# Side-chain chemistry at the interface between an antibody Fv and a Paenibacillus HPr domain

The site on this HPr domain-containing protein from Paenibacillus posed a problem of mixed chemistry. Its helices placed leucine and isoleucine side chains among charges of both signs, and an adjoining loop carried further glutamates. A binder had to cover nonpolar surface without leaving charged groups stranded from water or from a partner.

Target sequence: MKKTFIVKNTDGLHYRPASLIVEIAQQAPCSLKLIKEGKTANPASMMSILKLGVKYGEAITIETEGDHAESILDAIGRIIETNEE

Starting Fv: VH: QVQLQESGPGLVKPSETLSLTCTVSGGFDLLVSWSWIRQPPGKGLEWIGYIRLFGRINYNPSLKSRVTISVDTAKNQFSLNLNSVTAADTAVYYCARKFLFRGKDNSAQYWKLVWGQGTPVTVSS VL: DIVMTQSPLSLPVTPGEPASMSCRSSQSLVDIDGDSELDWYLQKPGQSPQLLIYLASNRLSGVSDRFSGSGSGTNFTLKISRVEAEDVGVYYCMQDLEDPITFGPGTKVDIK

A model of the two together, with the target as the first chain:
């Protein structure tokens, strides 16, 4: 399953939203990838997410497969689309 | 709107396990800490722990050896088990919910603790 | 664990008069964004706690402007400009910077 989201956090995927993504990815019963402009990140690695350098207004694609794949994709999409300050 | 309702026995014997359930109207959210908090009679509030679905479980270190929090998504419930209770565990037990986000708008109200009504539990012979 | 203390523990008040109470933390509550992770709750008799102030000074929508919070770091104050009978209860400060979440012992506000 695959969906593209627009980053709406004004600080991008900074350490706080990235840490939430890492927490979910480490416990997820499904496979999970973050993709920006052909670059794939391991969502269970803080460094991998931060290296994507995703900023406000940029597109990021989430890909999930397996158990609870849809609900996990949607949760991570909400992290990306939520303006947190 | 999410609503939380505690249920379980009001009386538990010493050395037994206290078991409580919180029913969540509106279903579970992956981006929420599902929490238990207690208040002994005439005393302050004590955080027990939380669970995040597909995420962290965290307990108050003072209770960690005796406490388990679990989720049943099919029943829209999360539960507290506290082993080996004593009179010191007599309290009102609250379930509570906290979103993991801080927003700048009115949605910020939803990530702060939303409390159930509380259920009194007495530990006595 | 971050230890929270409050003073006074008991605060008898006369309606119409101001009230002030303090909360202190054993370590700084400033988060990475520069906000102090200190919330104030009121527990009215027979009720669950309700949020009044978040991040030290932000009044929750719907809370009377008679309530104001101030302070940062380790030292915080809640003020009521004119106490009303509905303000009776126990006021708790709570830190949400680190697990375990910890509460102060409460300030009981009661009518003289």
């Amino acid at each position: 399953m695959k969906k593209t989201f627009i980053v709406k956090n004004t600080d991008g995927l900074h350490y706080r939203p990235a840490s939430l993504i890492v927490e979910i990815a480490q416990q997820a019963p499904c496979s999970l990838k973050l993709i920006k402009e052909g670059k794939t990140a391991n969502p269970a690695s803080m460094m991998s997410i931060l290296k994507l350098g995703v900023k406000y207004g940029e597109a990021i694609t989430i890909e999930t497969e397996g158990d609870h794949a849809e609900s996990i994709l949607d949760a991570i999409g909400r992290i990306i689309e939520t303006n947190e300050e | 709107q999410v609503q939380l309702q505690e249920s379980g026995p009001g009386l538990v014997k010493p050395s037994e396990t206290l078991s409580l359930t919180c029913t969540v109207s509106g279903g579970f959210d992956l981006l929420v800490s599902w929490s238990w908090i207690r208040q002994p009679p005439g005393k302050g509030l004590e955080w027990i722990g939380y669970i995040r679905l597909f995420g962290r479980i965290n307990y108050n270190p003072s209770l960690k050896s005796r406490v388990t929090i679990s989720v049943d998504t099919a029943k829209n419930q999360f539960s507290l088990n506290l082993n080996s209770v004593t009179a010191a565990d007599t309290a009102v037990y609250y379930c509570a919910r906290k979103f993991l986000f801080r927003g700048k708008d009115n949605s910020a109200q939803y990530w702060k603790l939303v409390w159930g009504q509380g259920t009194p539990v007495t530990v006595s012979s | 664990d971050i230890v929270m203390t409050q003073s006074p523990l008991s605060l008898p008040v006369t309606p119409g008069e101001p009230a002030s109470m303090s909360c202190r933390s054993s370590q700084s509550l400033v988060d990475i964004d520069g906000d102090s992770e200190l919330d104030w709750y009121l527990q009215k008799p027979g009720q669950s706690p309700q949020l009044l102030i978040y991040l030290a000074s932000n009044r929750l929508s719907g809370v009377s402007d008679r309530f104001s919070g101030s302070g940062s770091g380790t030292n915080f104050t809640l003020k009521i400009s004119r106490v009303e009978a509905e303000d009776v209860g126990v006021y708790y400060c709570m830190q949400d910077l680190e697990d375990p979440i910890t509460f102060g012992p409460g300030t009981k506000v009661d009518i003289k």

All structures and outcomes were computed rather than measured, so every effect on binding is a prediction. Binder residues are labelled VH or VL, and unlabelled residues belong to the target. Numbering runs sequentially along each chain.

## 1. VH R56I and VL D31P

Predicted binding was reduced relative to the starting design. In CDR-H2, VH R56 had held E23 through a salt bridge, packing and a backbone hydrogen bond, whereas isoleucine lay against Q27. VL D31 in CDR-L1 had only grazed R16, and proline made no lasting contact. VH L53 and VH F54 picked up E23 and A28, respectively, which apparently did not offset the losses.

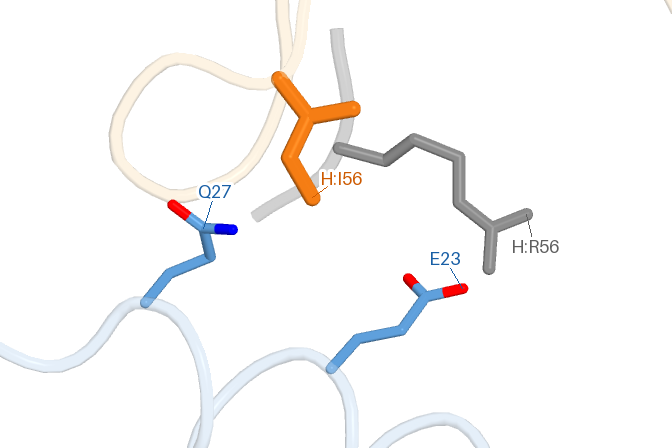
VH R56I near E23 and Q27, with the old side chain in gray, the new one in orange and target residues in blue. In every panel, a dashed line is a polar contact in that particular model; the discussion ignores those that don't recur across predictions.

## 2. VH R56K and VH F101A

Computed binding went down sharply, and the complex could not be modelled reliably. Lysine preserved the charge that had paired with E23, but alanine removed the CDR-H3 ring that had covered L20, I79, T82 and E84. Lost nonpolar packing was a plausible cause, although the mutations were not separated.

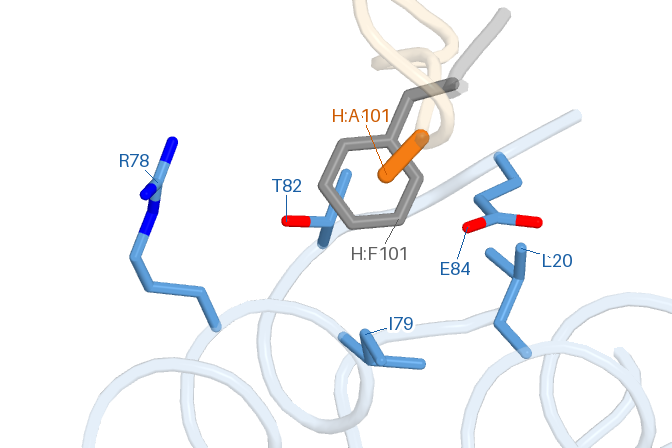
VH F101A with L20, R78, I79, T82 and E84.

## 3. VH L31F

This candidate was far inferior by the score. VH L31 in CDR-H1 had rested against the helix bearing A75, R78 and I79, and with phenylalanine no dependable binding geometry emerged. Since both residues are hydrophobic, the result suggested a requirement for shape.

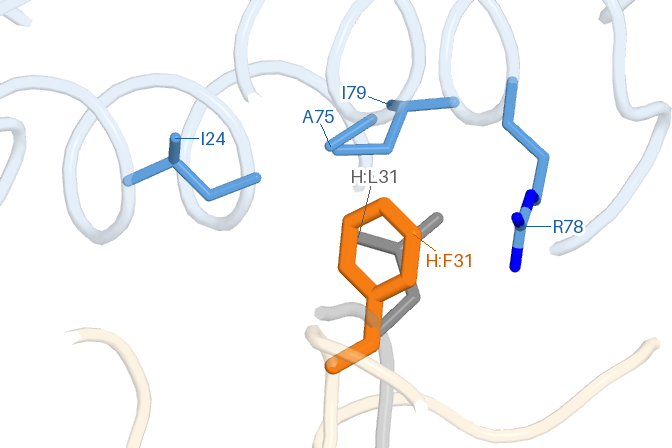
VH L31F with I24, A75, R78 and I79.

## 4. VH L30I and VH G103V

Predicted binding was improved, and both mutations were carried forward. Isoleucine at VH 30 kept leucine's contacts with S71, I72 and A75 and also reached I24, on another helix. In CDR-H3, VH V103 brushed T82 where glycine had brushed N83, while VH K104 stopped packing against E85. A closer fit between the helices may have helped, but so might a stiffer CDR-H3.

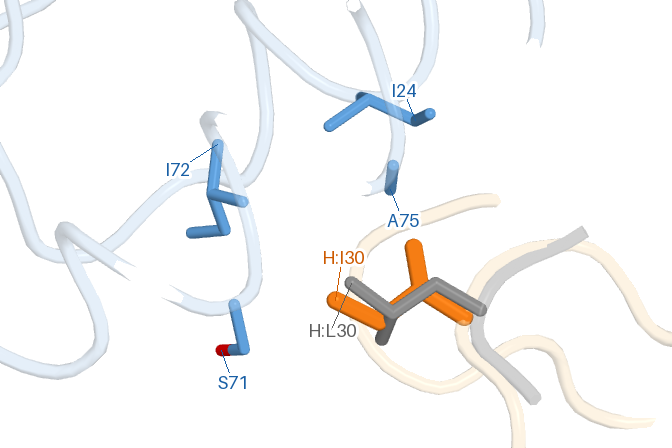
VH L30I with I24, S71, I72 and A75.

## 5. VH I30Q

The predicted effect was strongly negative against the new best design so far. Glutamine replaced the side chain seated on I24, S71, I72 and A75, and the model no longer settled on a placement. This largely nonpolar patch probably offered an amide little in return for shedding water.

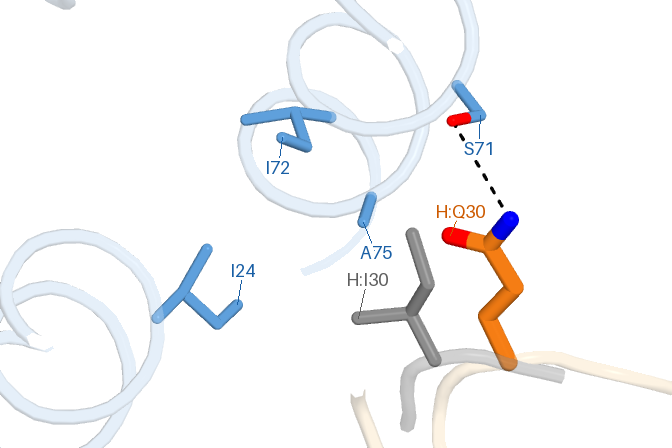
VH I30Q with I24, S71, I72 and A75.

## 6. VH I30V and VH L31M

Computed binding went down steeply, leaving no trustworthy model of the interface. Valine shortened the side chain facing I24 and I72, and methionine put a flexible, unbranched chain where leucine had met A75, R78 and I79. Even conservative changes to this CDR-H1 pair appeared costly when combined.

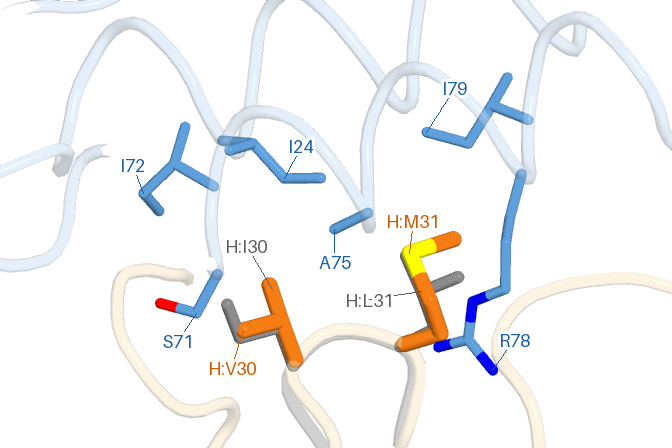
VH L31M and VH I30V with I24, S71, I72, A75, R78 and I79.

## 7. VH I30G and VH F54Y

The pair was much inferior by the score, and its docking was uncertain. Glycine deleted the VH 30 side chain, while tyrosine added a hydroxyl to the CDR-H2 ring that had lain on P29, H68 and I72. Both residues had touched I72, so either mutation could have disturbed packing there.

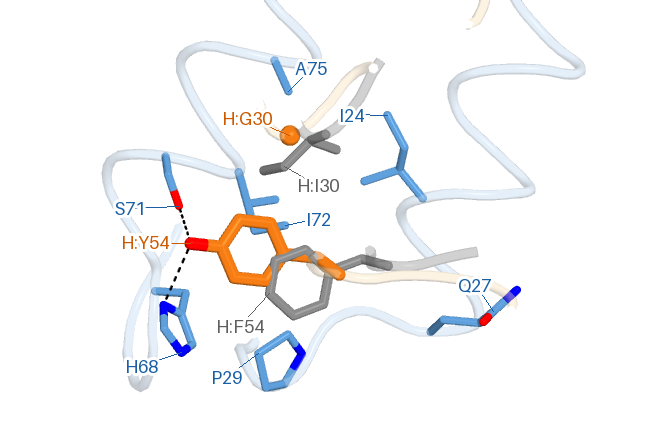
VH F54Y and VH I30G with I24, Q27, P29, H68, S71, I72 and A75.

## 8. VH D29N and VH I30V

Predicted binding was greatly reduced, with no reliable arrangement of the chains. Asparagine removed the charge behind the CDR-H1 salt bridge from VH D29 to R78, and valine again trimmed the neighbouring isoleucine. Their separate costs remained unknown.

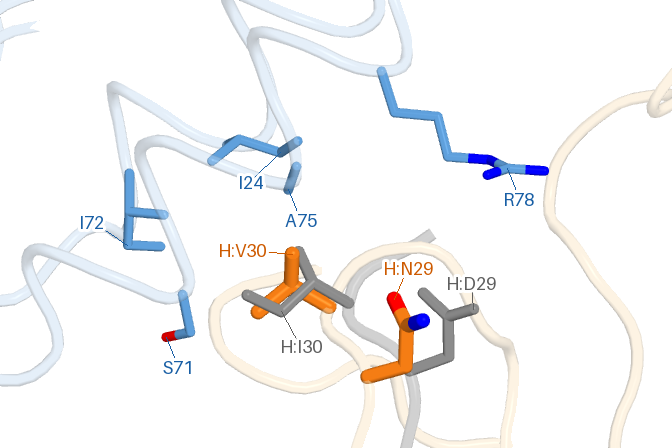
VH I30V and VH D29N with I24, S71, I72, A75 and R78.

## 9. VH D29H and VH F101Y

These mutations had a large negative predicted effect and left the complex unresolved. Histidine could not supply the negative charge that had paired with R78. Tyrosine added a polar tip to a ring that had contacted L20, T82 and E84, where it may have been awkward to accommodate.

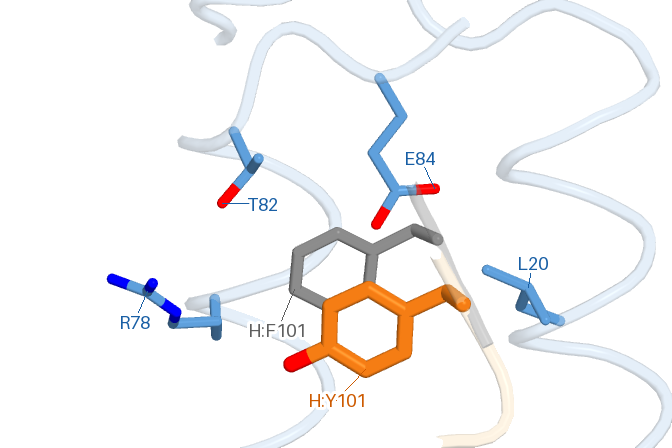
VH F101Y with L20, R78, T82 and E84.

## 10. VH R56L and VL I32F

Predicted binding was essentially unchanged, and neither mutation was retained. VH L56 lost the salt bridge to E23 but kept the packing and backbone hydrogen bond. VL F32 packed against Y15, where isoleucine had merely skimmed R16, and VH K104 regained E85. The salt bridge was therefore either dispensable or compensated by these gains.

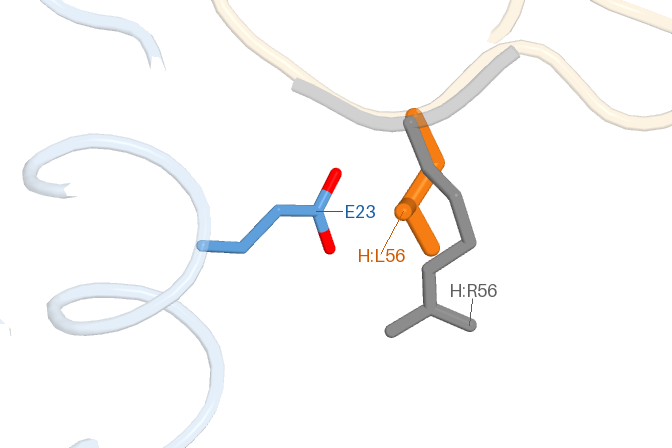
VH R56L beside E23.

## 11. VH I30H and VH K104N

Computed binding went down by a wide margin. VH H30 hydrogen-bonded to S71 and touched S71 and A75, but lacked isoleucine's contacts with I24 and I72. VH N104 packed on E85, whereas lysine had held no stable contact. New polar partnerships seemed a poor exchange for hydrophobic burial.

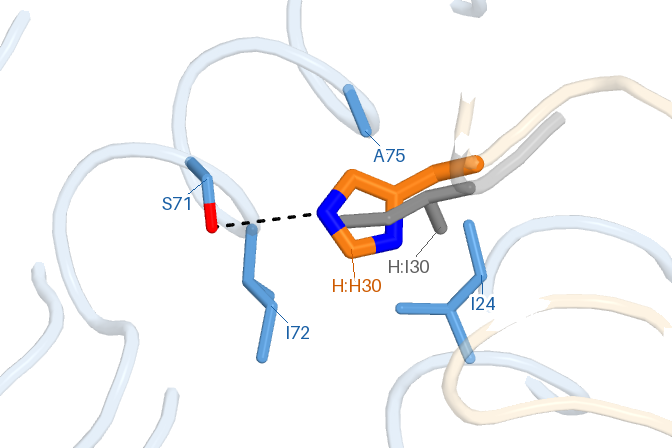
VH I30H with I24, S71, I72 and A75.

## 12. VL D33Y

This candidate was superior by the score and became the best design so far. In CDR-L1, aspartate had formed a salt bridge with R16; tyrosine instead hydrogen-bonded to E84 and packed against E84 and E85. VH R102 gained a hydrogen bond to the E84 backbone, while R16 acquired a backbone hydrogen bond from VH L100 and packing from VL I32. An uncharged ring with a hydroxyl donor probably suited the acidic loop better than a carboxylate.

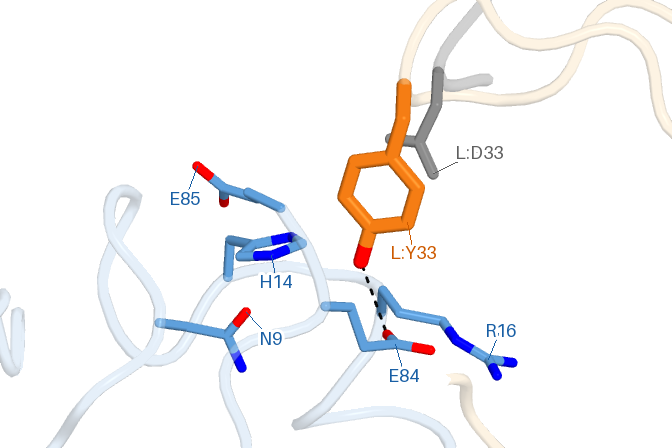
VL D33Y with N9, H14, R16, E84 and E85.

## 13. VH L100E

Predicted binding was severely reduced. The backbone hydrogen bond from this CDR-H3 position to R16 survived, but contacts elsewhere disappeared: VH L31 with A75, VL I32 with R16, and VH R102 with the E84 backbone. A charge near the nonpolar L20, which the leucine had touched in the starting design, may have unsettled the interface.

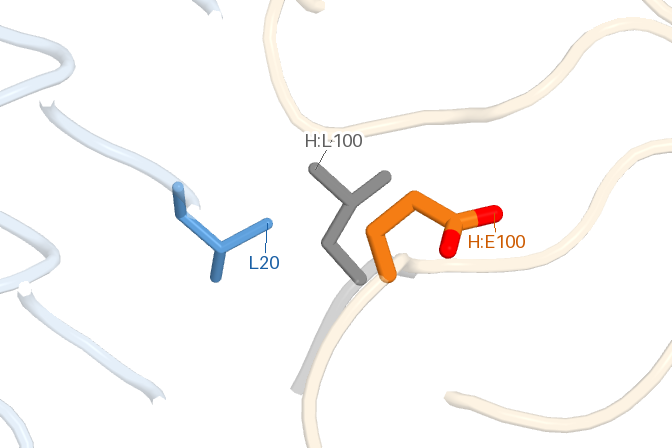
VH L100E beside L20.

## 14. VH L31V and VH V103S

The predicted effect was heavily negative, and no credible complex was obtained. Valine at VH 31 may have been too short to reproduce leucine's fit on A75, R78 and I79. VH V103 had made only marginal contact with T82, although serine could have altered the loop's conformation.

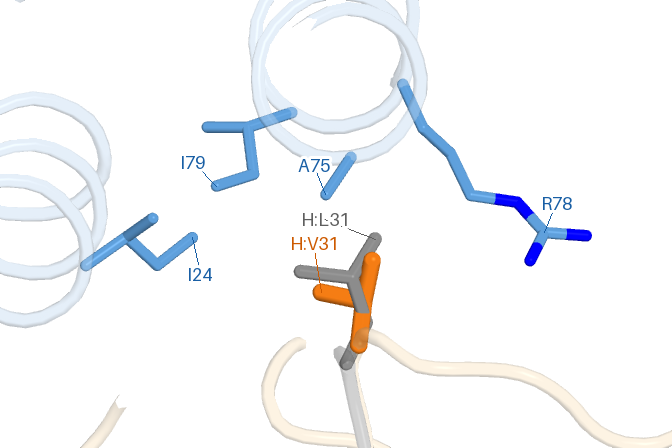
VH L31V with I24, A75, R78 and I79.

## 15. VH F101L and VH S107Q

Computed binding went up, and both mutations entered the best design so far. VH L101 kept phenylalanine's contacts with I79 and T82, gave up L20 and E84, and added R78. Neither residue at VH 107 engaged the target consistently. The contacts pointed to leucine fitting this helix better, without excluding an indirect effect of glutamine on CDR-H3.

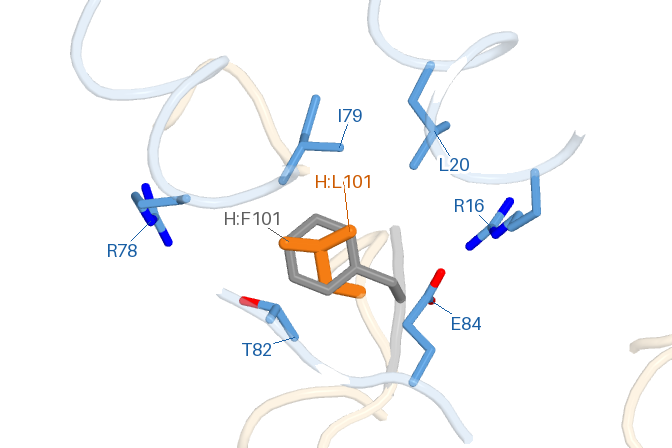
VH F101L with R16, L20, R78, I79, T82 and E84.

## 16. VH F54S and VH L100M

The combination was far inferior by the score. VH S54 left the P29, H68 and I72 patch, hydrogen-bonding to E23 and touching E23 and Q27. VH M100 lacked the backbone hydrogen bond to R16 and only grazed L20 and E23. VH I30 also lost S71 and I72, and VH R56 lost its backbone hydrogen bond to E23, suggesting a broader shift in the interface.

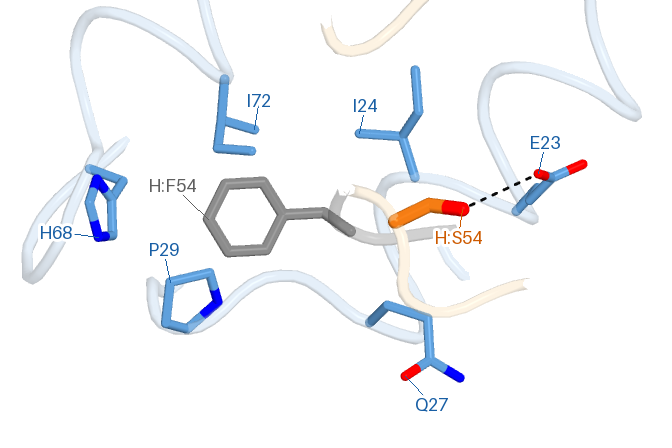
VH F54S with E23, I24, Q27, P29, H68 and I72.

## 17. VH L31F and VL Y33N

Predicted binding was reduced. VH F31 kept A75, R78 and I79 and reached I24, while VH I30 lost I24, S71 and I72, as though displaced by the larger ring. VH L53 gained E23 and I24, and VH F54 also met I24. VL N33 exchanged tyrosine's contacts with the acidic loop for packing on R16 and a hydrogen bond to the E85 backbone, which may have added to the cost.

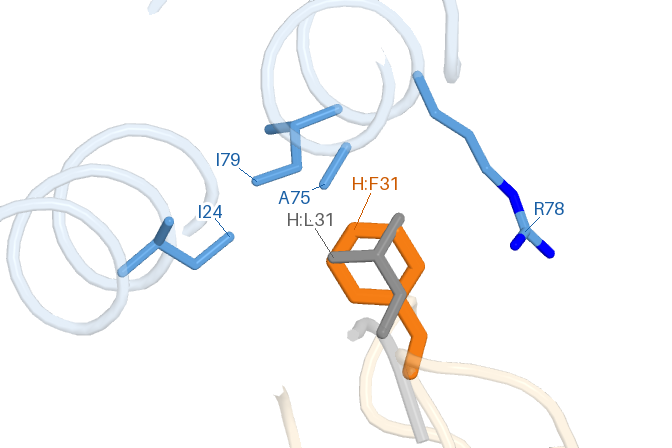
VH L31F with I24, A75, R78 and I79.

## 18. VH D29K and VH F54T

Computed binding went down drastically, and the Fv could not be positioned with confidence. Lysine put a positive charge where aspartate had paired with R78, and threonine removed the ring covering P29, H68 and I72. Charge repulsion and lost packing were both plausible causes.

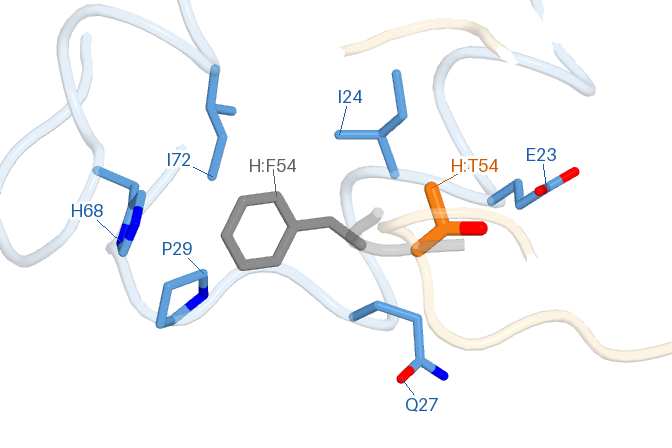
VH F54T, laid onto the earlier design's pose, with E23, I24, Q27, P29, H68 and I72.

## The final design and what the predictions favored

Candidate 15 was the best overall, carrying VH L30I, F101L, G103V and S107Q together with VL D33Y. Its predicted binding was greatly improved over the start, and its interface was modelled with confidence.

Final Fv: VH: QVQLQESGPGLVKPSETLSLTCTVSGGFDILVSWSWIRQPPGKGLEWIGYIRLFGRINYNPSLKSRVTISVDTAKNQFSLNLNSVTAADTAVYYCARKFLLRVKDNQAQYWKLVWGQGTPVTVSS VL: DIVMTQSPLSLPVTPGEPASMSCRSSQSLVDIYGDSELDWYLQKPGQSPQLLIYLASNRLSGVSDRFSGSGSGTNFTLKISRVEAEDVGVYYCMQDLEDPITFGPGTKVDIK

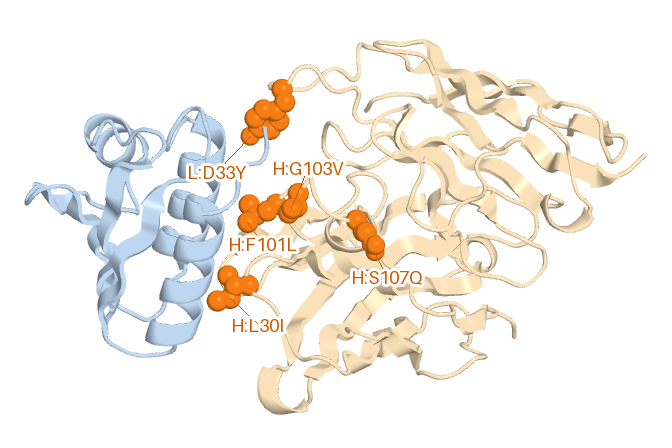
The final complex, with the target in pale blue, the binder in pale orange and side chains that differ from the start as orange spheres.

The predictions favored closely fitted hydrophobic side chains on the helices: isoleucine at VH 30 against I24, S71, I72 and A75, leucine at VH 31 against A75, R78 and I79, and leucine at VH 101 against R78, I79 and T82. VH F54 covered P29, H68 and I72, and VH F99 added packing on R78.

Around this core, the favored design paired VH D29 with R78, and VH R52 and VH R56 with E23, although leucine at VH 56 was tolerated alongside VL I32F. At VL 33, tyrosine engaging E84 and E85 was preferred to aspartate bridging to R16. VH R102 also held E84, while VH L100 and VL I32 met R16.

Single mutations argued against a polar amide at VH 30, an aromatic ring at VH 31 and a negative charge at VH 100. Paired mutations suggested, less firmly, that a binder should also avoid shrinking VH 30, VH 31 or VH 54, reducing VH 101 to alanine, or removing the acid at VH 29.